# Designing a minibinder against RecF

The target is the DNA replication and repair protein RecF from Mycobacterium sp.

Target sequence: MFVRHLTLTDFRSWARADLELEPGRTVFVGPNGFGKTNLVEALWYSATLGSHRVASDAPLIRVGAPRAVVSTIVVNEGRELAVDLEITTGRANKARLNRSPVRSPREVLGVLRAVLFAPEDLALVRGDPGERRRYLDELATTRRPSIAGVRADYDRVIRQRTALLKSAAGARYRGDRSVLETLDVWDGHLAAHGALLMAARADLVHHLAPEVEKAYQLLAPGSRPAAIRYRTSIDAEDDVSAEYYEAALLDAMTRRRDAELERGVCLVGPHRDDLELRLGDQMAKGYASHGESWSMALSLRLAAYELLRTDGSDPVLLLDDVFAELDAARRRALAEVAASAEQVLVTAAVAEDIPADWDARRIMIRMQDDDDGRVSMVES

Starting binder: MEEEFKDKFFSFLESLEGLSKEEKIDKFYEFSFDFFEDYDDDDDEDFLEDLFALFFREFFRQLS

Modelled complex:
Amino acid sequence: MFVRHLTLTDFRSWARADLELEPGRTVFVGPNGFGKTNLVEALWYSATLGSHRVASDAPLIRVGAPRAVVSTIVVNEGRELAVDLEITTGRANKARLNRSPVRSPREVLGVLRAVLFAPEDLALVRGDPGERRRYLDELATTRRPSIAGVRADYDRVIRQRTALLKSAAGARYRGDRSVLETLDVWDGHLAAHGALLMAARADLVHHLAPEVEKAYQLLAPGSRPAAIRYRTSIDAEDDVSAEYYEAALLDAMTRRRDAELERGVCLVGPHRDDLELRLGDQMAKGYASHGESWSMALSLRLAAYELLRTDGSDPVLLLDDVFAELDAARRRALAEVAASAEQVLVTAAVAEDIPADWDARRIMIRMQDDDDGRVSMVES
Amino acid sequence: MEEEFKDKFFSFLESLEGLSKEEKIDKFYEFSFDFFEDYDDDDDEDFLEDLFALFFREFFRQLS
């Protein structure tokens, strides 16, 4: 799988980009802040419908522009698909497959499969549970695009149920029979959708755990073993049965109902789950050194790549300024993984940050003044 | 925009006349789910939640 063509309109610092890309290794070279990371972010957005840098779409639109457009042509097993994504604020985003409108942008998921290595990956270890939930859900969706629908349905139910709980938070509504009968309906739907998401995460973690252990041993030989475990909000340790999770969610919501109605918040469900990261018998968060935290973050990304390869996938590798962060051993390990990929797209501030033996096409990035300020462009 | 959404909700409430309580609740779930799918804005995540808190209160008043 490789991206043959990338076009940007009003994306971040890019008023326009029009790049023909090739299989093999390509390096975007330029000073920090010149827009090289924005190119990788656009590709990551095309693969996941999200950014590795921001939680919302508004910052992705160039200042003063009404919308951003990301367009790609993806080649997979000799077949081409064109993907167009229009990013707006105040209304739904739009997408096209082979220039035909699709009902939802999530229908483009699975066309471009990618694994991203970035400085922001340290947040997988040191950050909040939301960072690790996003990692799991992005990877689960890359493996099986239908998970995007499960995520969207769960999000809709949880937000409606939150509105319901807020509406009933007053003392006069507690114990109201009509409120409780209405809540029973949303509880059933939350449990059904939540169980599917929990089962997908549990199955992913089961397959991912041996890959994380292997990757960490490669990156930090002789160190404590790395382990991962799915941590659920319902205190259940179980196999991956959706039927078990659905029953457990219903039971937990029934037990927590009075607390939820009092507080006006959803206390139970996969939106409260986490991925536990351990080094030996210690939690990585709060106890791992800077070097150990970085090795764990890199291991999570290497494990994702190896798992996708084991599934028969051929993901594009996106390396966002990561070689500058790595010692010689980790740099060598990442370079070996990259050698197996059909396409690798790398950003670097200087060419010296790239392995000296890489046969890579270089694309130089510069800034240019425009009527509305400075814009990124390709030098040549 | 908010007035348009309120008009849709009150038109929906009128459609419930003659239905059982159970049927009204199931219909409201469908209305709410489709409404979030059609009108949700990622940049204003609280707007629909706050609006539907008001819609739920009015719905409960209609059921009493």

All structures and effects on binding described here are computed predictions, not measurements.

## Glu37→Lys/Asp41→Tyr

This mutant's predicted affinity rises above that of the starting design. In the binder's loop, Asp41 only grazes target Gly90, whereas the larger Tyr41 lies against Gly90, Arg91 and Ala92 of a target loop. Binder position 37, in helix 2, meets target Arg156 as either Glu or Lys. The added aromatic surface is the likelier cause, although neither change is tested alone. Both are kept, and this mutant becomes the current lead.

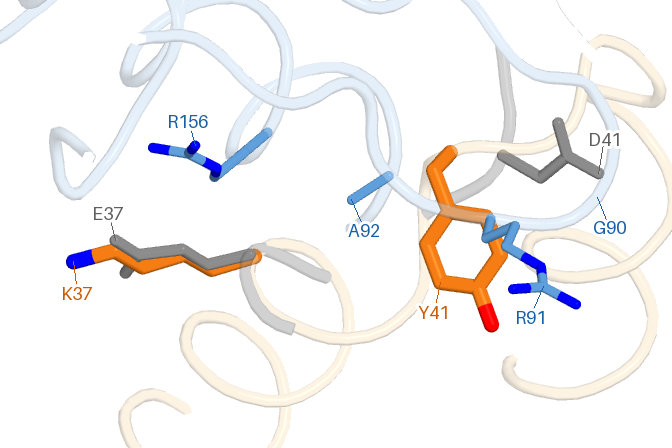
Asp41→Tyr and Glu37→Lys, with old side chains in gray, new ones in orange, and target Gly90, Arg91, Ala92 and Arg156 in blue. Throughout, dashed lines are the polar contacts of just the one model drawn; the text follows the consensus of the predictions, so the two can differ.

## Lys37→Glu/Phe60→Ile

The takeaway for Lys37→Glu/Phe60→Ile is that predicted binding deteriorates. Phe60, in binder helix 3, rests on target Leu164, Val179 and Thr182. Ile60 keeps target Val179 but trades the others for Tyr173 and Ser178, suggesting that a shorter, branched side chain cannot fill the ring's place. Binder Glu37 still meets target Arg156. Neither change is kept.

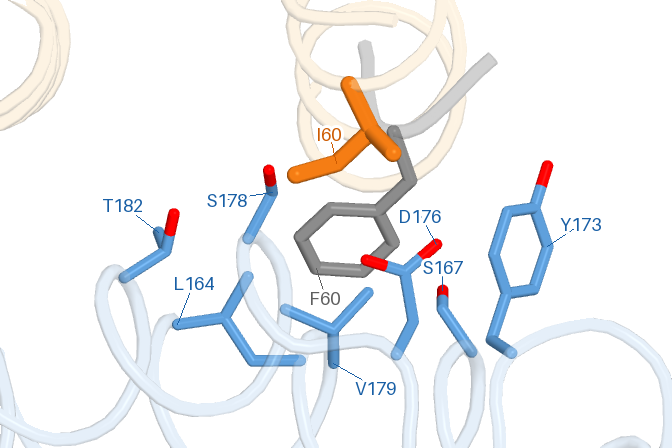
Phe60→Ile near target Leu164, Tyr173, Ser178, Val179 and Thr182.

## Lys37→Glu/Glu45→Tyr/Asp50→His

Given these changes, binding is expected to be greatly diminished. Asp50 in binder helix 3 forms a salt bridge with target Lys166, while His50 finds no stable partner. In the binder's loop, Tyr45 leans on target Arg159 but loses Glu45's backbone hydrogen bond to it. Binder Glu37 stays against target Arg156. The lost polar links may explain the drop.

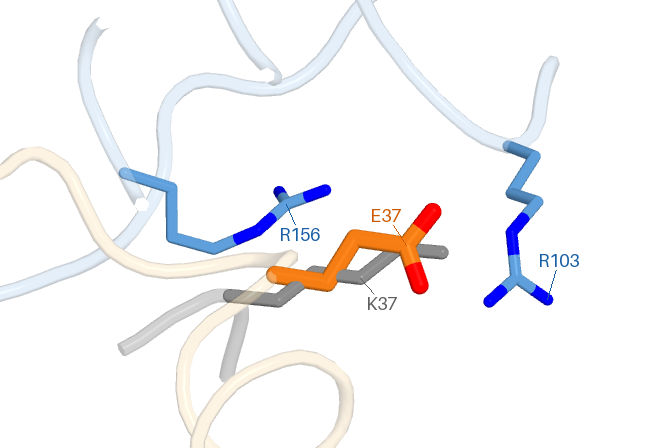
Lys37→Glu with target Arg103 and Arg156.

## Ile25→Tyr/Glu45→Asp

The modelled affinity of this mutant sinks far below the current lead's. Ile25 in binder helix 2 fits against target Glu181, Thr182 and Val185, and binder Glu45 has a backbone hydrogen bond with target Arg159. Tyrosine may be too bulky at position 25, but the mutant cannot be placed reliably on the target, so its contacts offer no explanation.

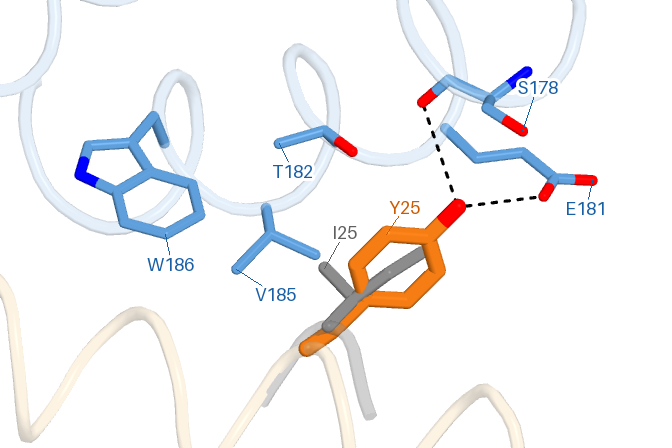
Ile25→Tyr near target Glu181, Thr182, Val185 and Trp186.

## Phe33→Trp/Glu49→Arg

Here the takeaway is that computed binding deteriorates sharply. Glu49 in binder helix 3 pairs with the positive charges of target Arg159 and Lys166. Arg49 gives up those salt bridges and brings its own positive charge near that lysine, a plausible penalty. In binder helix 2, Trp33 reaches target His193 but loses Phe33's backbone hydrogen bond with target Gln160. Binder Tyr41 also slips off target Arg91 and Ala92.

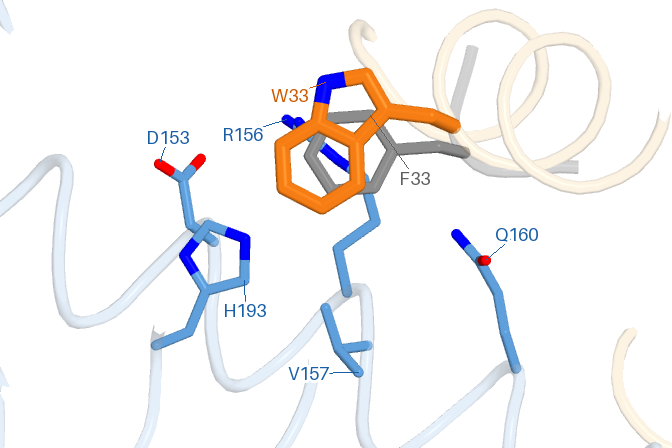
Phe33→Trp among target Asp153, Arg156, Val157, Gln160 and His193.

## Ser32→Thr/Phe33→Asp/Glu49→Ile

With these changes, binding is expected to improve. Binder Thr32, a methyl group larger than serine, keeps target Gln160 and adds Trp186, which binder Phe28 largely releases. Where binder Phe33 covers target Asp153, Arg156 and Val157, Asp33 forms a salt bridge with the arginine and a hydrogen bond to target Gln160.

Binder Ile49 exchanges glutamate's salt bridges for packing along target Arg159, Thr162, Ala163 and Lys166. Arginine and lysine have long hydrocarbon stems, so a charged patch can accommodate a nonpolar partner. No single change can take the credit, and all three pass into the current lead.

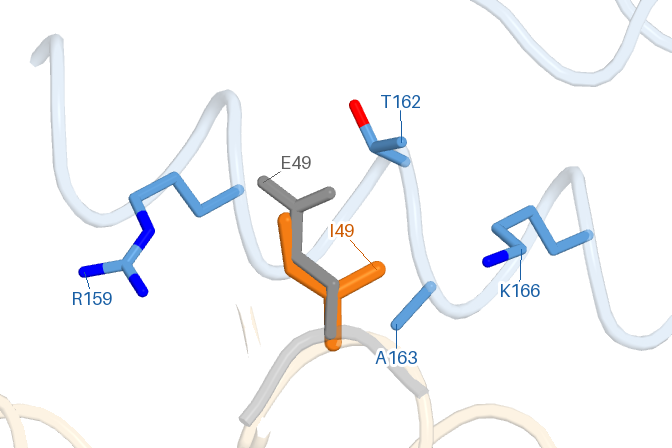
Glu49→Ile beside target Arg159, Thr162, Ala163 and Lys166.

## Asp26→Gln/Phe60→Ile

This mutant's predicted affinity falls below the current lead's. Position 26 in binder helix 2 only brushes target Val185, before and after. Binder Ile60 again lets go of target Leu164 and Thr182 and sits against Ser178 and Val179, making the missing ring the likelier cause.

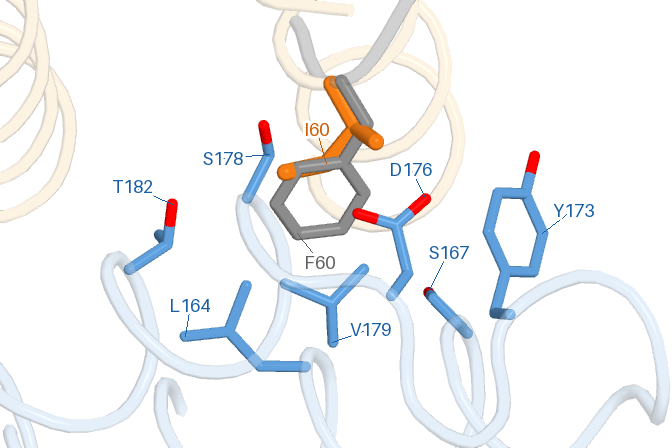
Phe60→Ile with target Leu164, Ser178, Val179 and Thr182.

## Phe60→Ile/Arg61→Asp/Ser64→Asn

The takeaway for this trio is that modelled binding deteriorates greatly. At the binder's C-terminal end, previously unengaged positions find partners: Asp61 forms a salt bridge with target Arg172, and Asn64 hydrogen-bonds to target Asp176 and Ser178. However, binder Ile60 loses target Leu164 and Thr182, and binder Tyr29 loses its hydrogen bond to target His189. New polar links at the edge apparently do not compensate.

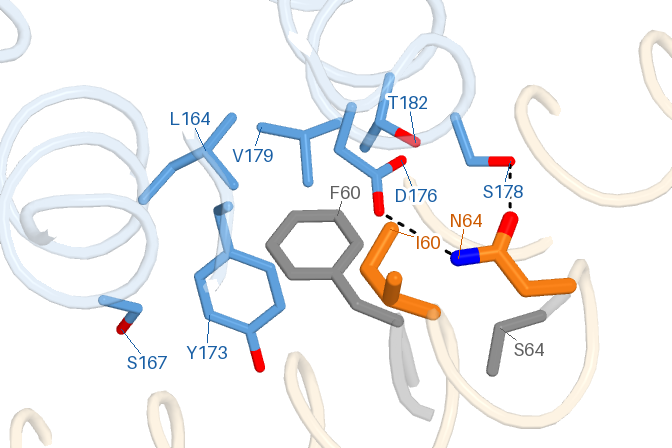
Phe60→Ile and Ser64→Asn near target Leu164, Asp176, Ser178, Val179 and Thr182.

## Lys37→Asp/Ile49→Asp/Leu63→Asn

Given these changes, much weaker binding is expected. Binder Asp49 makes a salt bridge with target Arg159 but sacrifices isoleucine's broad packing. In binder helix 3, Asn63 loses leucine's contact with target Ser178, while binder position 37 leaves target Arg156. The whole binder shifts, so the loss is hard to assign to any one change.

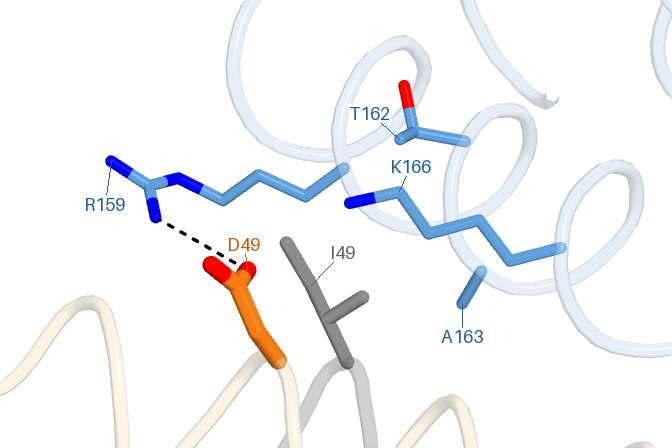
Ile49→Asp beside target Arg159, Thr162, Ala163 and Lys166.

## Phe28→Met/Lys37→Glu/Glu45→Gln

The predicted affinity of this mutant stays about level with the current lead's. Position 28 in binder helix 2 only skims target Trp186 as either residue. Binder Glu37 removes a positive charge beside target Arg156, and binder Gln45 hydrogen-bonds to target Arg159, whereas Glu45 has no lasting contact. These look helpful, yet bring no clear computed gain, and the changes are not kept.

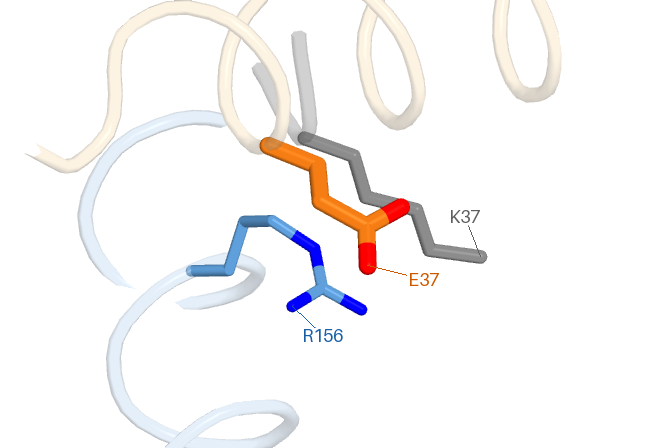
Lys37→Glu next to target Arg156.

## Lys21→Glu/Phe36→Gly/Tyr41→Met

The takeaway here is a steep decline in predicted binding. In binder helix 2, Glu21 turns a salt bridge with target Glu181 into a meeting of like charges, and Gly36 removes the ring that spans target Arg156, Arg159 and Gln160. Binder Met41 touches target Gly90 and Arg91 instead of Arg91 and Ala92. The charge reversal and the lost Phe36 ring are both plausible causes.

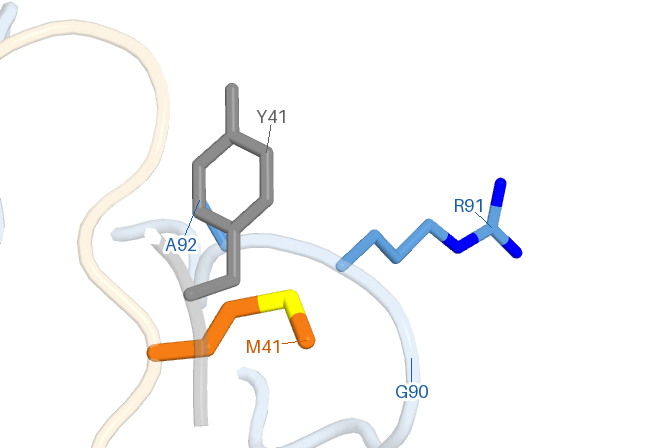
Tyr41→Met by target Gly90, Arg91 and Ala92.

## Asp43→Glu/Phe60→Ile

Given Asp43→Glu/Phe60→Ile, binding is expected to be diminished. In the binder's loop, the longer Glu43 reaches target Thr89, while Asp43 has no regular partner. That addition seems too little to offset binder position 60 once more losing target Leu164 and Thr182.

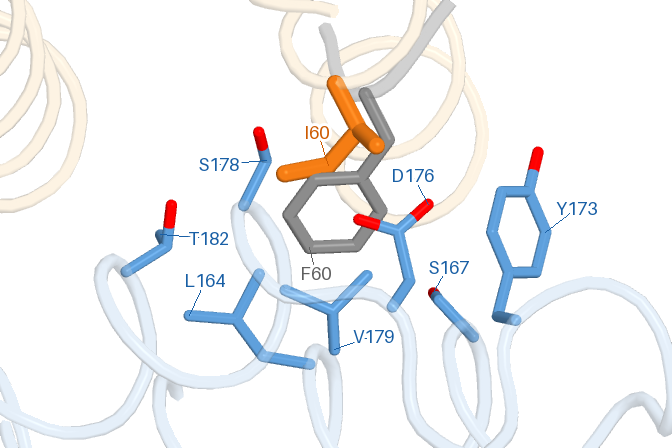
Phe60→Ile alongside target Leu164, Ser178, Val179 and Thr182.

## Glu45→Gln/Phe60→Ile

This mutant's computed affinity sinks far below the current lead's. Binder Gln45 only grazes target Arg159, and binder Ile60 shows the same retreat from target Leu164 and Thr182. Since Gln45 is tolerated in an earlier mutant, suspicion falls on Ile60, though the contacts do not explain why this drop is so large.

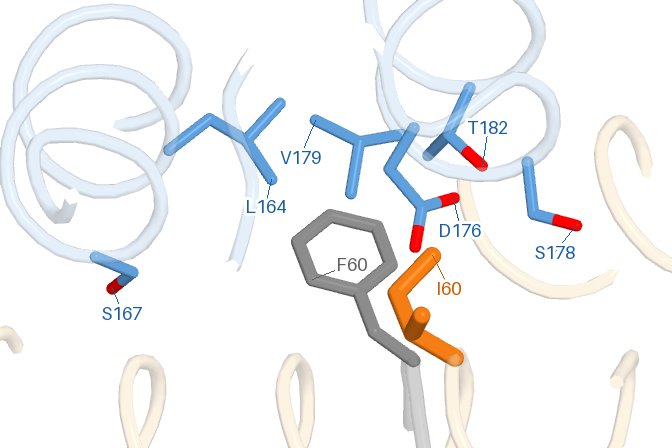
Phe60→Ile amid target Leu164, Ser178, Val179 and Thr182.

## Ile25→Ser/Lys37→Trp/Asp42→Ser

For these changes, the takeaway is that predicted binding weakens. The binder's small, polar Ser25 loses isoleucine's close fit against target Glu181, Thr182 and Val185, and nearby binder Lys21 loses its links to target Ser178 and Glu181. Binder Trp37 still meets target Arg156, and loop position 42 remains marginal, so the change at 25 is the likeliest cause.

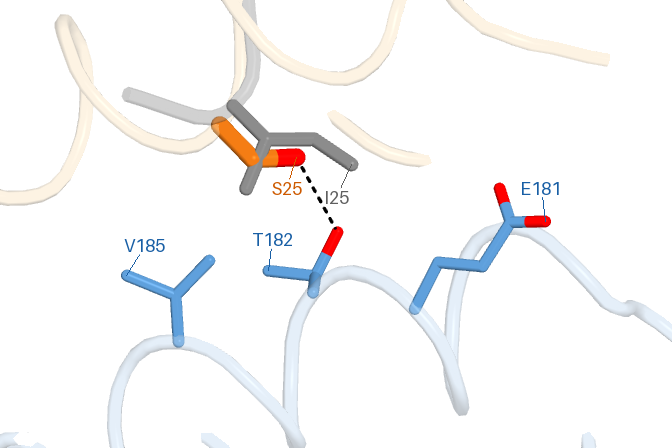
Ile25→Ser facing target Glu181, Thr182 and Val185.

## The final design

The best design carries Ser32→Thr/Phe33→Asp/Glu37→Lys/Asp41→Tyr/Glu49→Ile. It is predicted to bind better than the starting design, with a confidently modelled interface.

Final binder: MEEEFKDKFFSFLESLEGLSKEEKIDKFYEFTDDFFKDYDYDDDEDFLIDLFALFFREFFRQLS

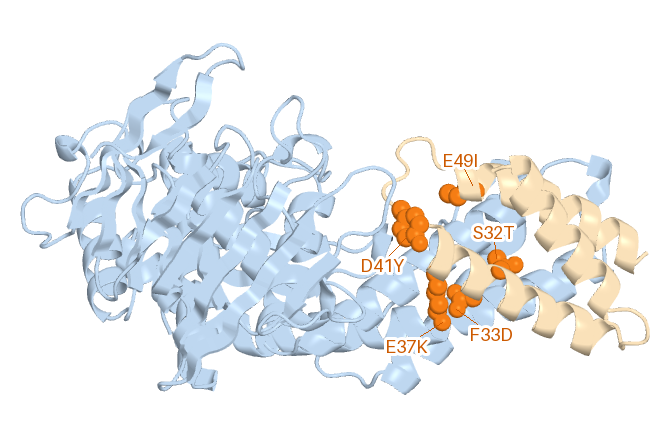
The whole final complex, with the target in pale blue, the binder in pale orange and the side chains that differ from the start as orange spheres.

## What RecF wants from a binder

The predictions favor nonpolar binder side chains fitted to the target's helices: Ile25 against target Thr182 and Val185, Phe36 across target Arg156 and Arg159, Ile49 beside target Ala163, and Phe60 on target Leu164, Val179 and Thr182. Binder Tyr29 and Phe56 cover target Trp186, though neither is varied.

Around this core, the favored binder has Tyr41 on the target loop, Thr32 by target Gln160, and complementary charges: Lys21 for target Glu181, Asp33 for target Arg156 and Asp50 for target Lys166. Binder position 37 appears less demanding, accepting Lys or Glu.

The predictions argue most consistently against Ile at binder position 60. They also disfavor mutants with Tyr or Ser at 25, Gly at 36, Arg or Asp at 49, Glu at 21 or His at 50. Because every mutant combines changes, each of these preferences remains an inference.